Designing a helical minibinder for a fungal protein

An arginine stands out at one end of this site, next to a run of acidic side chains on a helical surface that elsewhere exposes valine and leucine. The target is a fungal N-terminal domain-containing protein from Leotiomycetes, possibly just one domain of it. The binder has 74 residues and presents two helices.

Target sequence: MAELGVAGSAVGIISLGIQACQGLMQYYGSWKDAPRDVAQMCKSVRNLEETLKVLKVTIKDKGVATQAETGVQNSIDACSVSIDELQGELIRVREVKGDSIWSKVHGQGRRLLYPFRESTLLKLKGIVAEIRENLSLAVDVLHL

Starting binder: QLKKAKKTLAKAFRKFRKKNKKILRQLKKALKGAGGDDDKRDRYFRKARKKLRKARREFLRVFRRYKRARRAAQ

Structure prediction before any mutation:
Amino acid sequence: MAELGVAGSAVGIISLGIQACQGLMQYYGSWKDAPRDVAQMCKSVRNLEETLKVLKVTIKDKGVATQAETGVQNSIDACSVSIDELQGELIRVREVKGDSIWSKVHGQGRRLLYPFRESTLLKLKGIVAEIRENLSLAVDVLHL
Amino acid sequence: QLKKAKKTLAKAFRKFRKKNKKILRQLKKALKGAGGDDDKRDRYFRKARKKLRKARREFLRVFRRYKRARRAAQ
């Protein structure tokens, strides 16, 4: 269960984001015939993971020493909603298992399973973009 | 004056934190009411994200003004 507003250090929130990114890449990477737009979404997720890892290291080197309540922690706290949303989506996509990206037979023909729908992939890319905007703010605050 | 700009920035940080905490609290309550209804959950996250973007924009306006004041003082 995703915990909204997890009270914790900036490092803790970032670590949860890294875990969500890794889970998404692992889940989608387990499917042999995933469409090209899945690969594009996963590229965005990998880019976010890399950014989170760099920021985690940077905060450990600098951030705790400043200890301002208004600084980097506030920027990372703003990420926590979107990181929780990303975790929720990971849980939701993981419920779908099998060897085909298409639904089984139903009366209206085939539909893409939830994780492979364009709307789902756009949602994930939007969540990633929101996190990246808050991380950009955090980086700007660190360079004050 | 840079001293005034720093003071204004500090107030903006506190306001930003307060708004974020309120939005998180409201979202947590809404998600409890949604149960397992995925459509309601998606709507509540979208609403919270919109509010968080607004709060971020308000803060960024002050933050950018501070950066300009800092450059002018160098």

Every structure and every change in binding described here comes from computation, and none from experiment. Each mutant is made from the best design so far and compared with it.

1. What does R61K do in the binder's second helix, where R61 has no lasting contact with the target? Predicted binding is unchanged, and the replacement is not kept. Lysine makes no steady contact either, and it preserves the positive charge, so the target probably sees little difference.

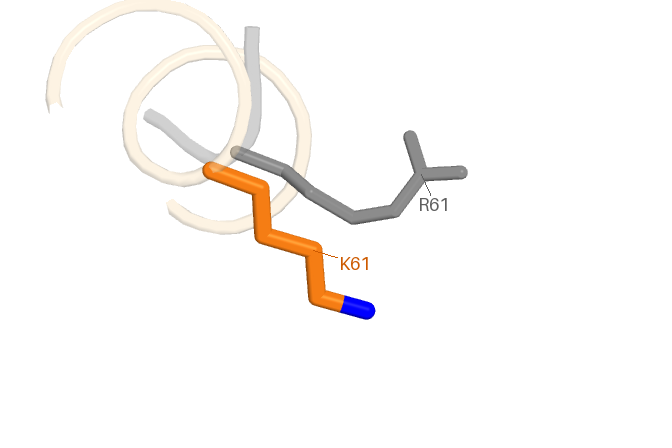
R61K, with no target residue near enough to draw; close-ups show old side chains in gray, new ones in orange and target residues in blue. Only one of the repeated predictions is pictured each time, with dashes for its possible hydrogen bonds; only those that persist from model to model count as bonds in the text.

2. How does F13Y fare in the first helix, where F13 lies against target G71 and V141 and forms a backbone hydrogen bond to N74? It is predicted to be neutral, so the starting design stays. Tyrosine keeps the G71 contact and the hydrogen bond but loses V141, which suggests that this position need not reach the valine.

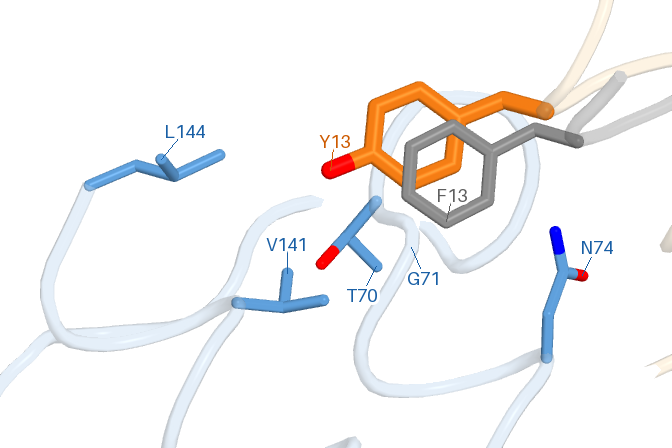
F13Y beside target G71, N74 and V141.

3. What follows from pairing K28R with R56A? Binder K28 only grazes target L4, while R56 forms salt bridges with target E130 and E133, hydrogen-bonds to N134 and rests against N134 and L137. The mutant is predicted to bind far worse, and no reliable binding pose emerges. Alanine can supply neither arginine's charge nor its reach, making R56A the likelier cause, although the replacements are not tested separately.

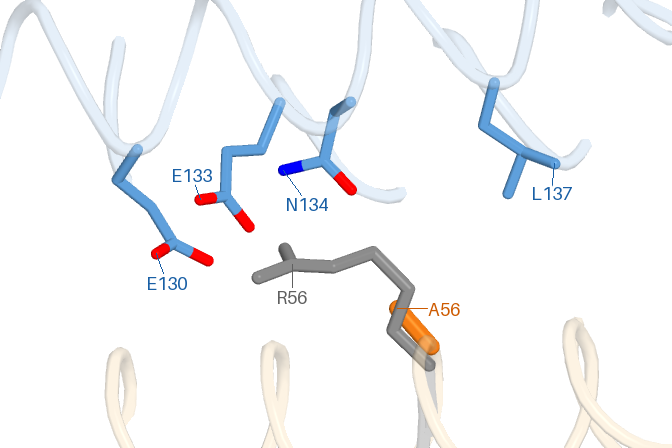
R56A, overlaid on the earlier pose, with target E130, E133, N134 and L137.

4. What happens with N20F and L31A, when these first-helix residues touch target A78 and L4, respectively? The mutant underperforms badly in silico and cannot be placed with confidence. A ring may crowd the space near A78, or alanine may give up useful nonpolar contact; the pair does not tell us which.

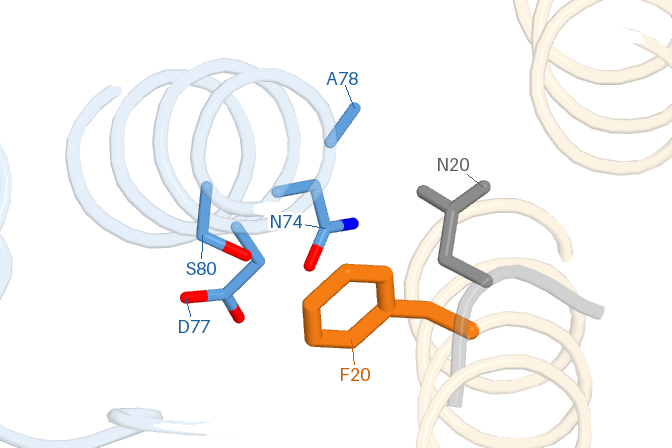
N20F near target N74, D77 and A78.

5. How does the binder respond to R14Y, R56W and F63A together? R14 has no stable target contact, R56 holds the polar network around target E130, and F63 lies against target L137, D140, V141 and L144. Predicted binding is greatly reduced, with no dependable pose. Tryptophan cannot form salt bridges and alanine leaves a nonpolar patch uncovered, so either could contribute.

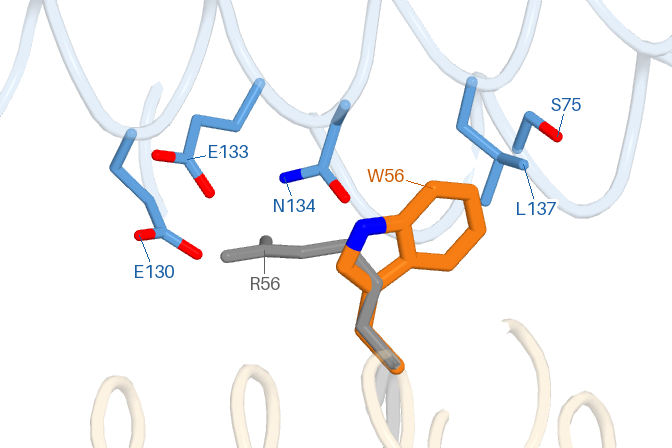
R56W, overlaid on the earlier pose, with target E130, E133, N134 and L137.

6. What comes of L24I, at a first-helix leucine resting on target V81? The modelled interface improves, and this mutant becomes the best design so far. Isoleucine touches the same valine, so the contacts do not explain the gain. Branching closer to the backbone may give a better fit.

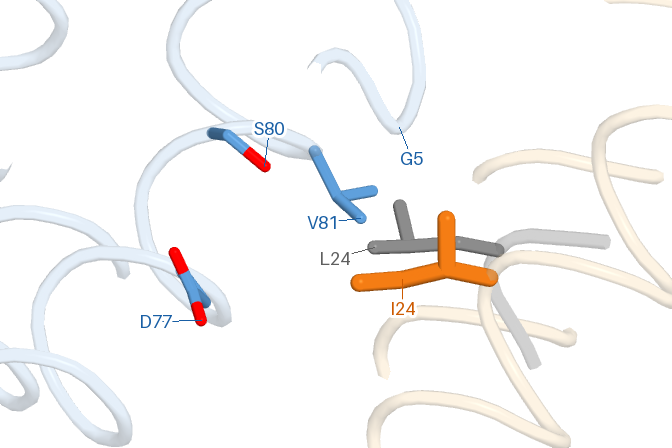
L24I beside target D77, S80 and V81.

7. Does E58A matter, at a second-helix position with no persistent target contact? The mutant performs about the same in silico and is not kept. Alanine also stays clear of the target. Binder R56 regains a salt bridge to target E133, absent from the L24I model, apparently to little effect.

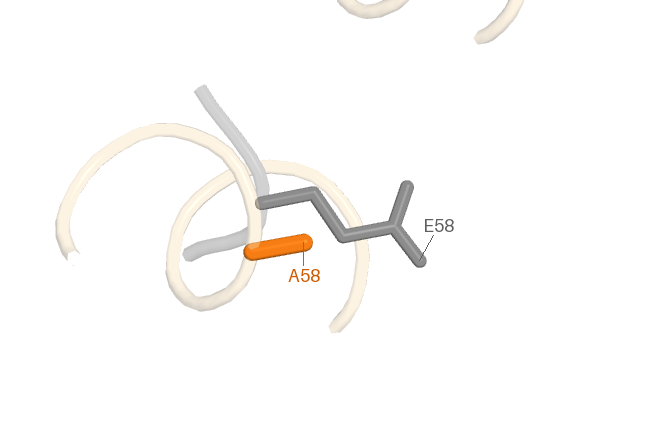
E58A, with no target residue near enough to draw.

8. What does a hydroxyl do in F63Y, where the binder's phenylalanine covers target L137, D140, V141 and L144? The replacement is predicted to be strongly deleterious. Tyrosine keeps D140 and L144 but loses L137 and V141, and binder L27 leaves target L4. The polar hydroxyl may sit poorly on this largely hydrophobic patch and shift the binder.

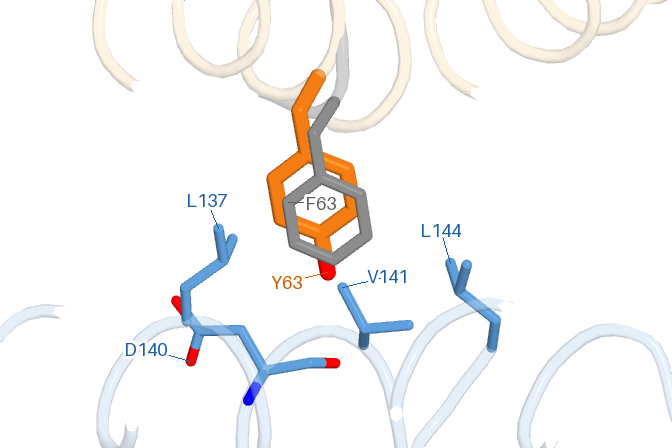
F63Y with target L137, D140, V141 and L144.

9. Where do F45N and R56K lead? In the second helix, F45 rests on target V81 and E85, and R56 engages target E130, N134 and L137. The modelled interface deteriorates sharply, leaving no trustworthy pose. Asparagine gives up a broad nonpolar face, while lysine keeps the charge but lacks arginine's flat, hydrogen-bonding guanidinium group. Either loss might be responsible.

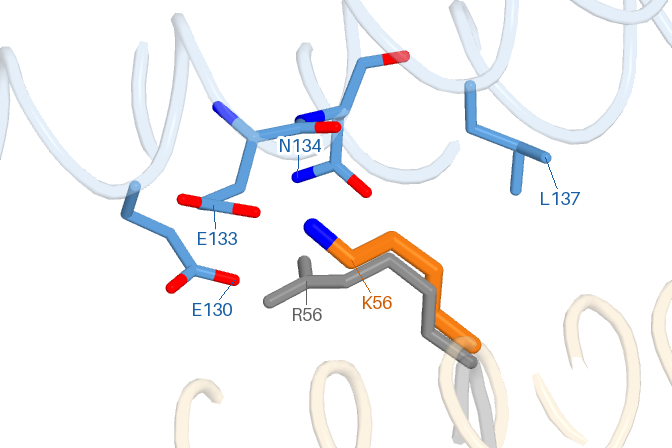
R56K, overlaid on the earlier pose, with target E130, E133, N134 and L137.

10. What about L31Y with R41E, when binder L31 now just brushes target L4, and R41 brushes target M1 and G88? The mutant is predicted to bind worse. Yet Y31 reaches target M1, E41 forms a salt bridge with target R92, and binder K28 and F45 pick up target G5 and L4. These contacts do not account for the decline, though nearby target E85 and E89 might repel the new glutamate.

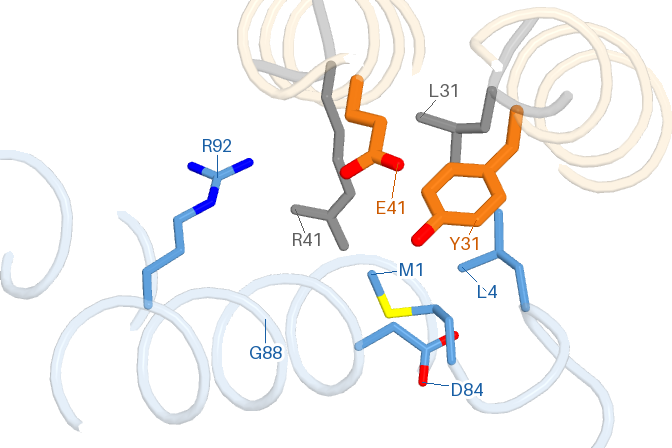
R41E and L31Y with target M1, L4, G88 and R92.

11. What is the effect of D42Y, given that this second-helix aspartate forms salt bridges with target R92 and K123 but also lies near the like charge of E89? Predicted binding is severely reduced, and the binder finds no convincing placement. The salt bridges probably outweigh the repulsion, and a bulky, neutral ring may also fit poorly here.

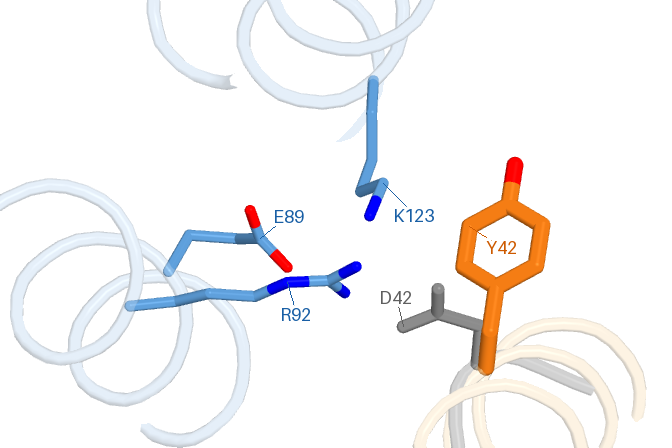
D42Y, overlaid on the earlier pose, with target E89, R92 and K123.

12. How does R49Y turn out, where the binder's arginine pairs with target E85 and leans on E130? This mutant underperforms by a wide margin in silico, and its pose is uncertain. A flexible, positive side chain probably suits the space between these glutamates better than a rigid, neutral ring.

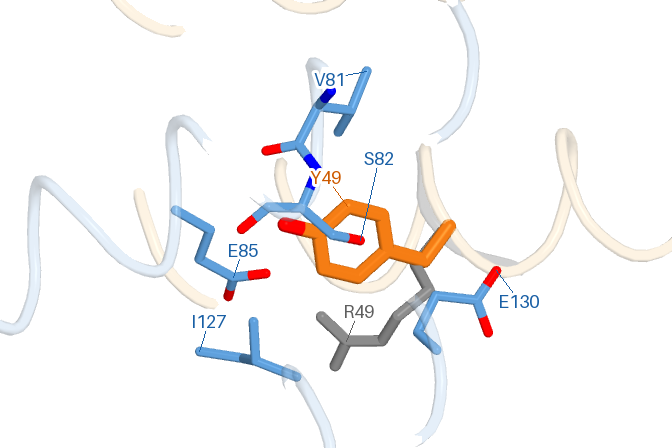
R49Y, overlaid on the earlier pose, with target V81, E85 and E130.

13. What results from L27I, L52E and R56I? Binder L27 touches target L4 and V81, L52 also touches V81, and R56 has its contacts with target E130, N134 and L137. The combination is predicted to be highly deleterious and yields no credible pose. Putting a charge against valine and removing one from beside glutamate both look costly, though neither is isolated.

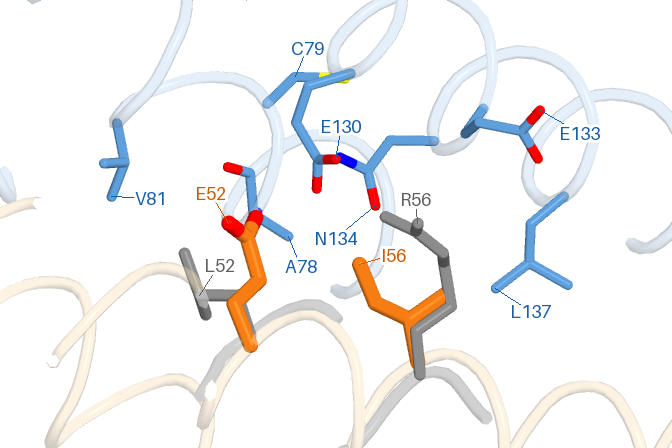
R56I and L52E, overlaid on the earlier pose, with target A78, V81, E130 and N134.

14. How do R53N and R70L play out in the second helix, where R53 lies along target E130 in a salt bridge and R70 rests on target L144? The mutant is predicted to bind much worse, with no well-defined pose. Leucine could plausibly still meet L144, so suspicion falls more on the short, uncharged asparagine, without proof.

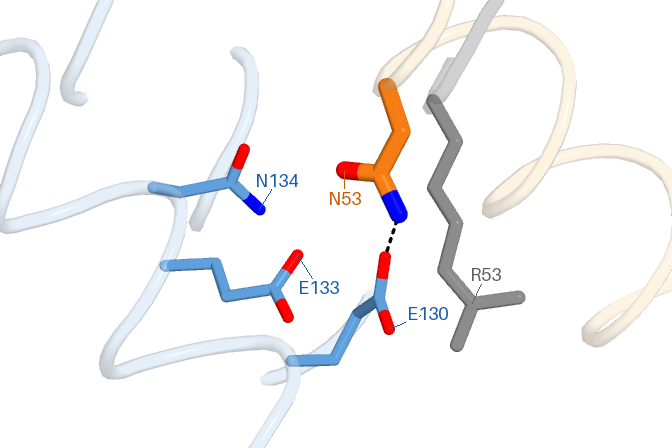
R53N near target E130, E133 and N134.

15. What do A10L, R17E and D38G do together? Binder A10 skims target Q67, R17 rests on target N74, and D38 lies against target R92 in a salt bridge. The modelled interface deteriorates. L10 and G38 make no lasting contact, while E17 touches target T70 and N74. Losing the R92 pairing is a plausible cause, but the other replacements may contribute.

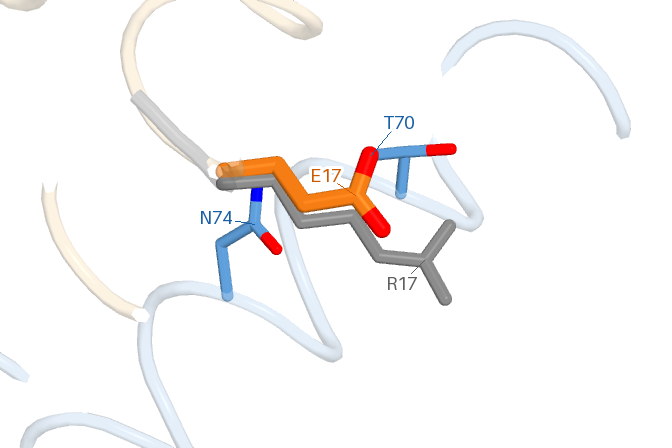
R17E beside target T70 and N74.

16. What happens when L27W and F63L are combined, with binder L27 on target L4 and V81, and F63 on target L137, D140, V141 and L144? The mutant outperforms the best design so far in silico and takes its place. W27 spans target M1, V81 and D84, while L63 keeps only L144. Binder R17 gains target T70 and N20 hydrogen-bonds to N74, but the salt bridges from binder D42 to R92 and from R49 to E85 lapse. Tryptophan's broad face may help, and leucine stays nonpolar where tyrosine did not, but the credit cannot be divided.

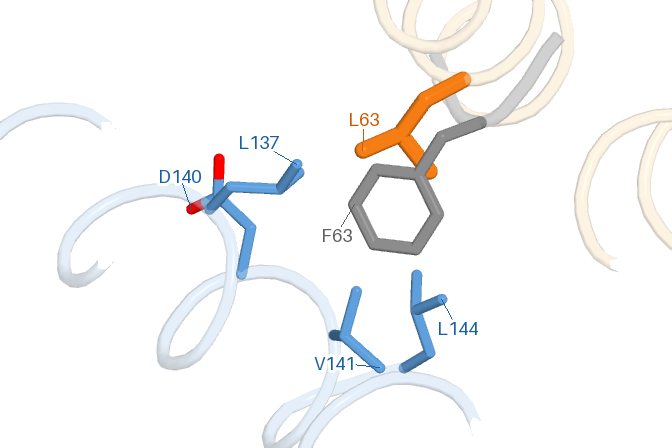
F63L with target L137, D140, V141 and L144.

17. What is the outcome of F13T, F16Q and L31K in the first helix? F13 now touches target G71, V141 and L144, F16 touches target L137, and L31 grazes target M1 and D84. Predicted binding is improved, and all three are kept. T13 meets target T70 and has a backbone hydrogen bond to N74, Q16 hydrogen-bonds to N74, and K31 forms a salt bridge with D84. Binder N20 shifts its hydrogen bond to the backbone of N74. Polar side chains seem to suit these polar partners, though no replacement is tested alone.

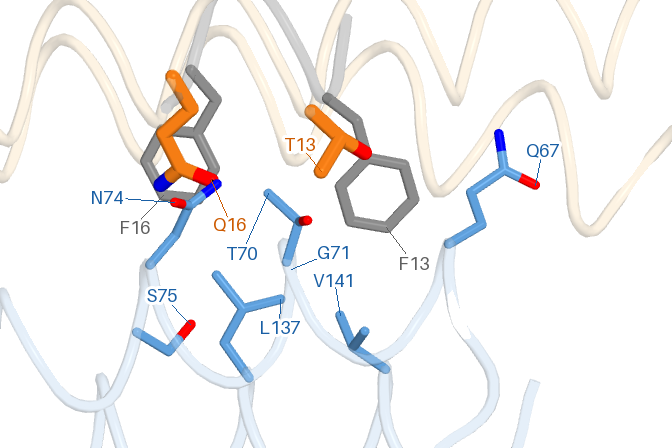
F13T and F16Q near target T70, G71, N74, L137 and V141.

This mutant is the best design overall. It carries F13T, F16Q, L24I, L27W, L31K and F63L, has a confidently modelled interface and is predicted to bind far better than the starting design.

Final binder: QLKKAKKTLAKATRKQRKKNKKIIRQWKKAKKGAGGDDDKRDRYFRKARKKLRKARREFLRVLRRYKRARRAAQ

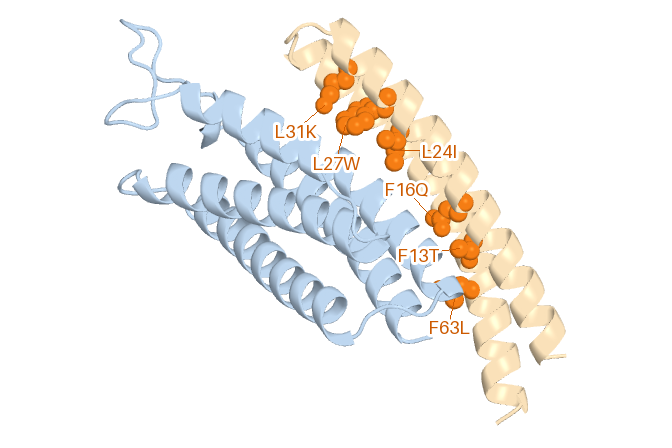
The final complex, with the target in pale blue, the binder in pale orange and side chains that differ from the start as orange spheres.

The predictions favor a binder that surrounds target V81 with nonpolar side chains, here I24, W27, F45 and L52. Binder F59, L60, L63 and Y66 cover a second hydrophobic patch at target L137, V141 and L144. Around target T70 and N74, the models favor polar residues such as T13, Q16 and N20.

The favored charges mirror the target's: aspartates at binder 38 and 42 face R92 and, for D42, K123, arginines at 49, 53 and 56 gather around E130, and lysine at 31 meets D84. Every mutant lacking R56 fares far worse in silico, though each carries other replacements too.

The clearest things to avoid, each predicted to be very costly on its own, are tyrosines at binder 42, 49 and 63. They replace a well-matched charge or bring a hydroxyl to a hydrophobic patch.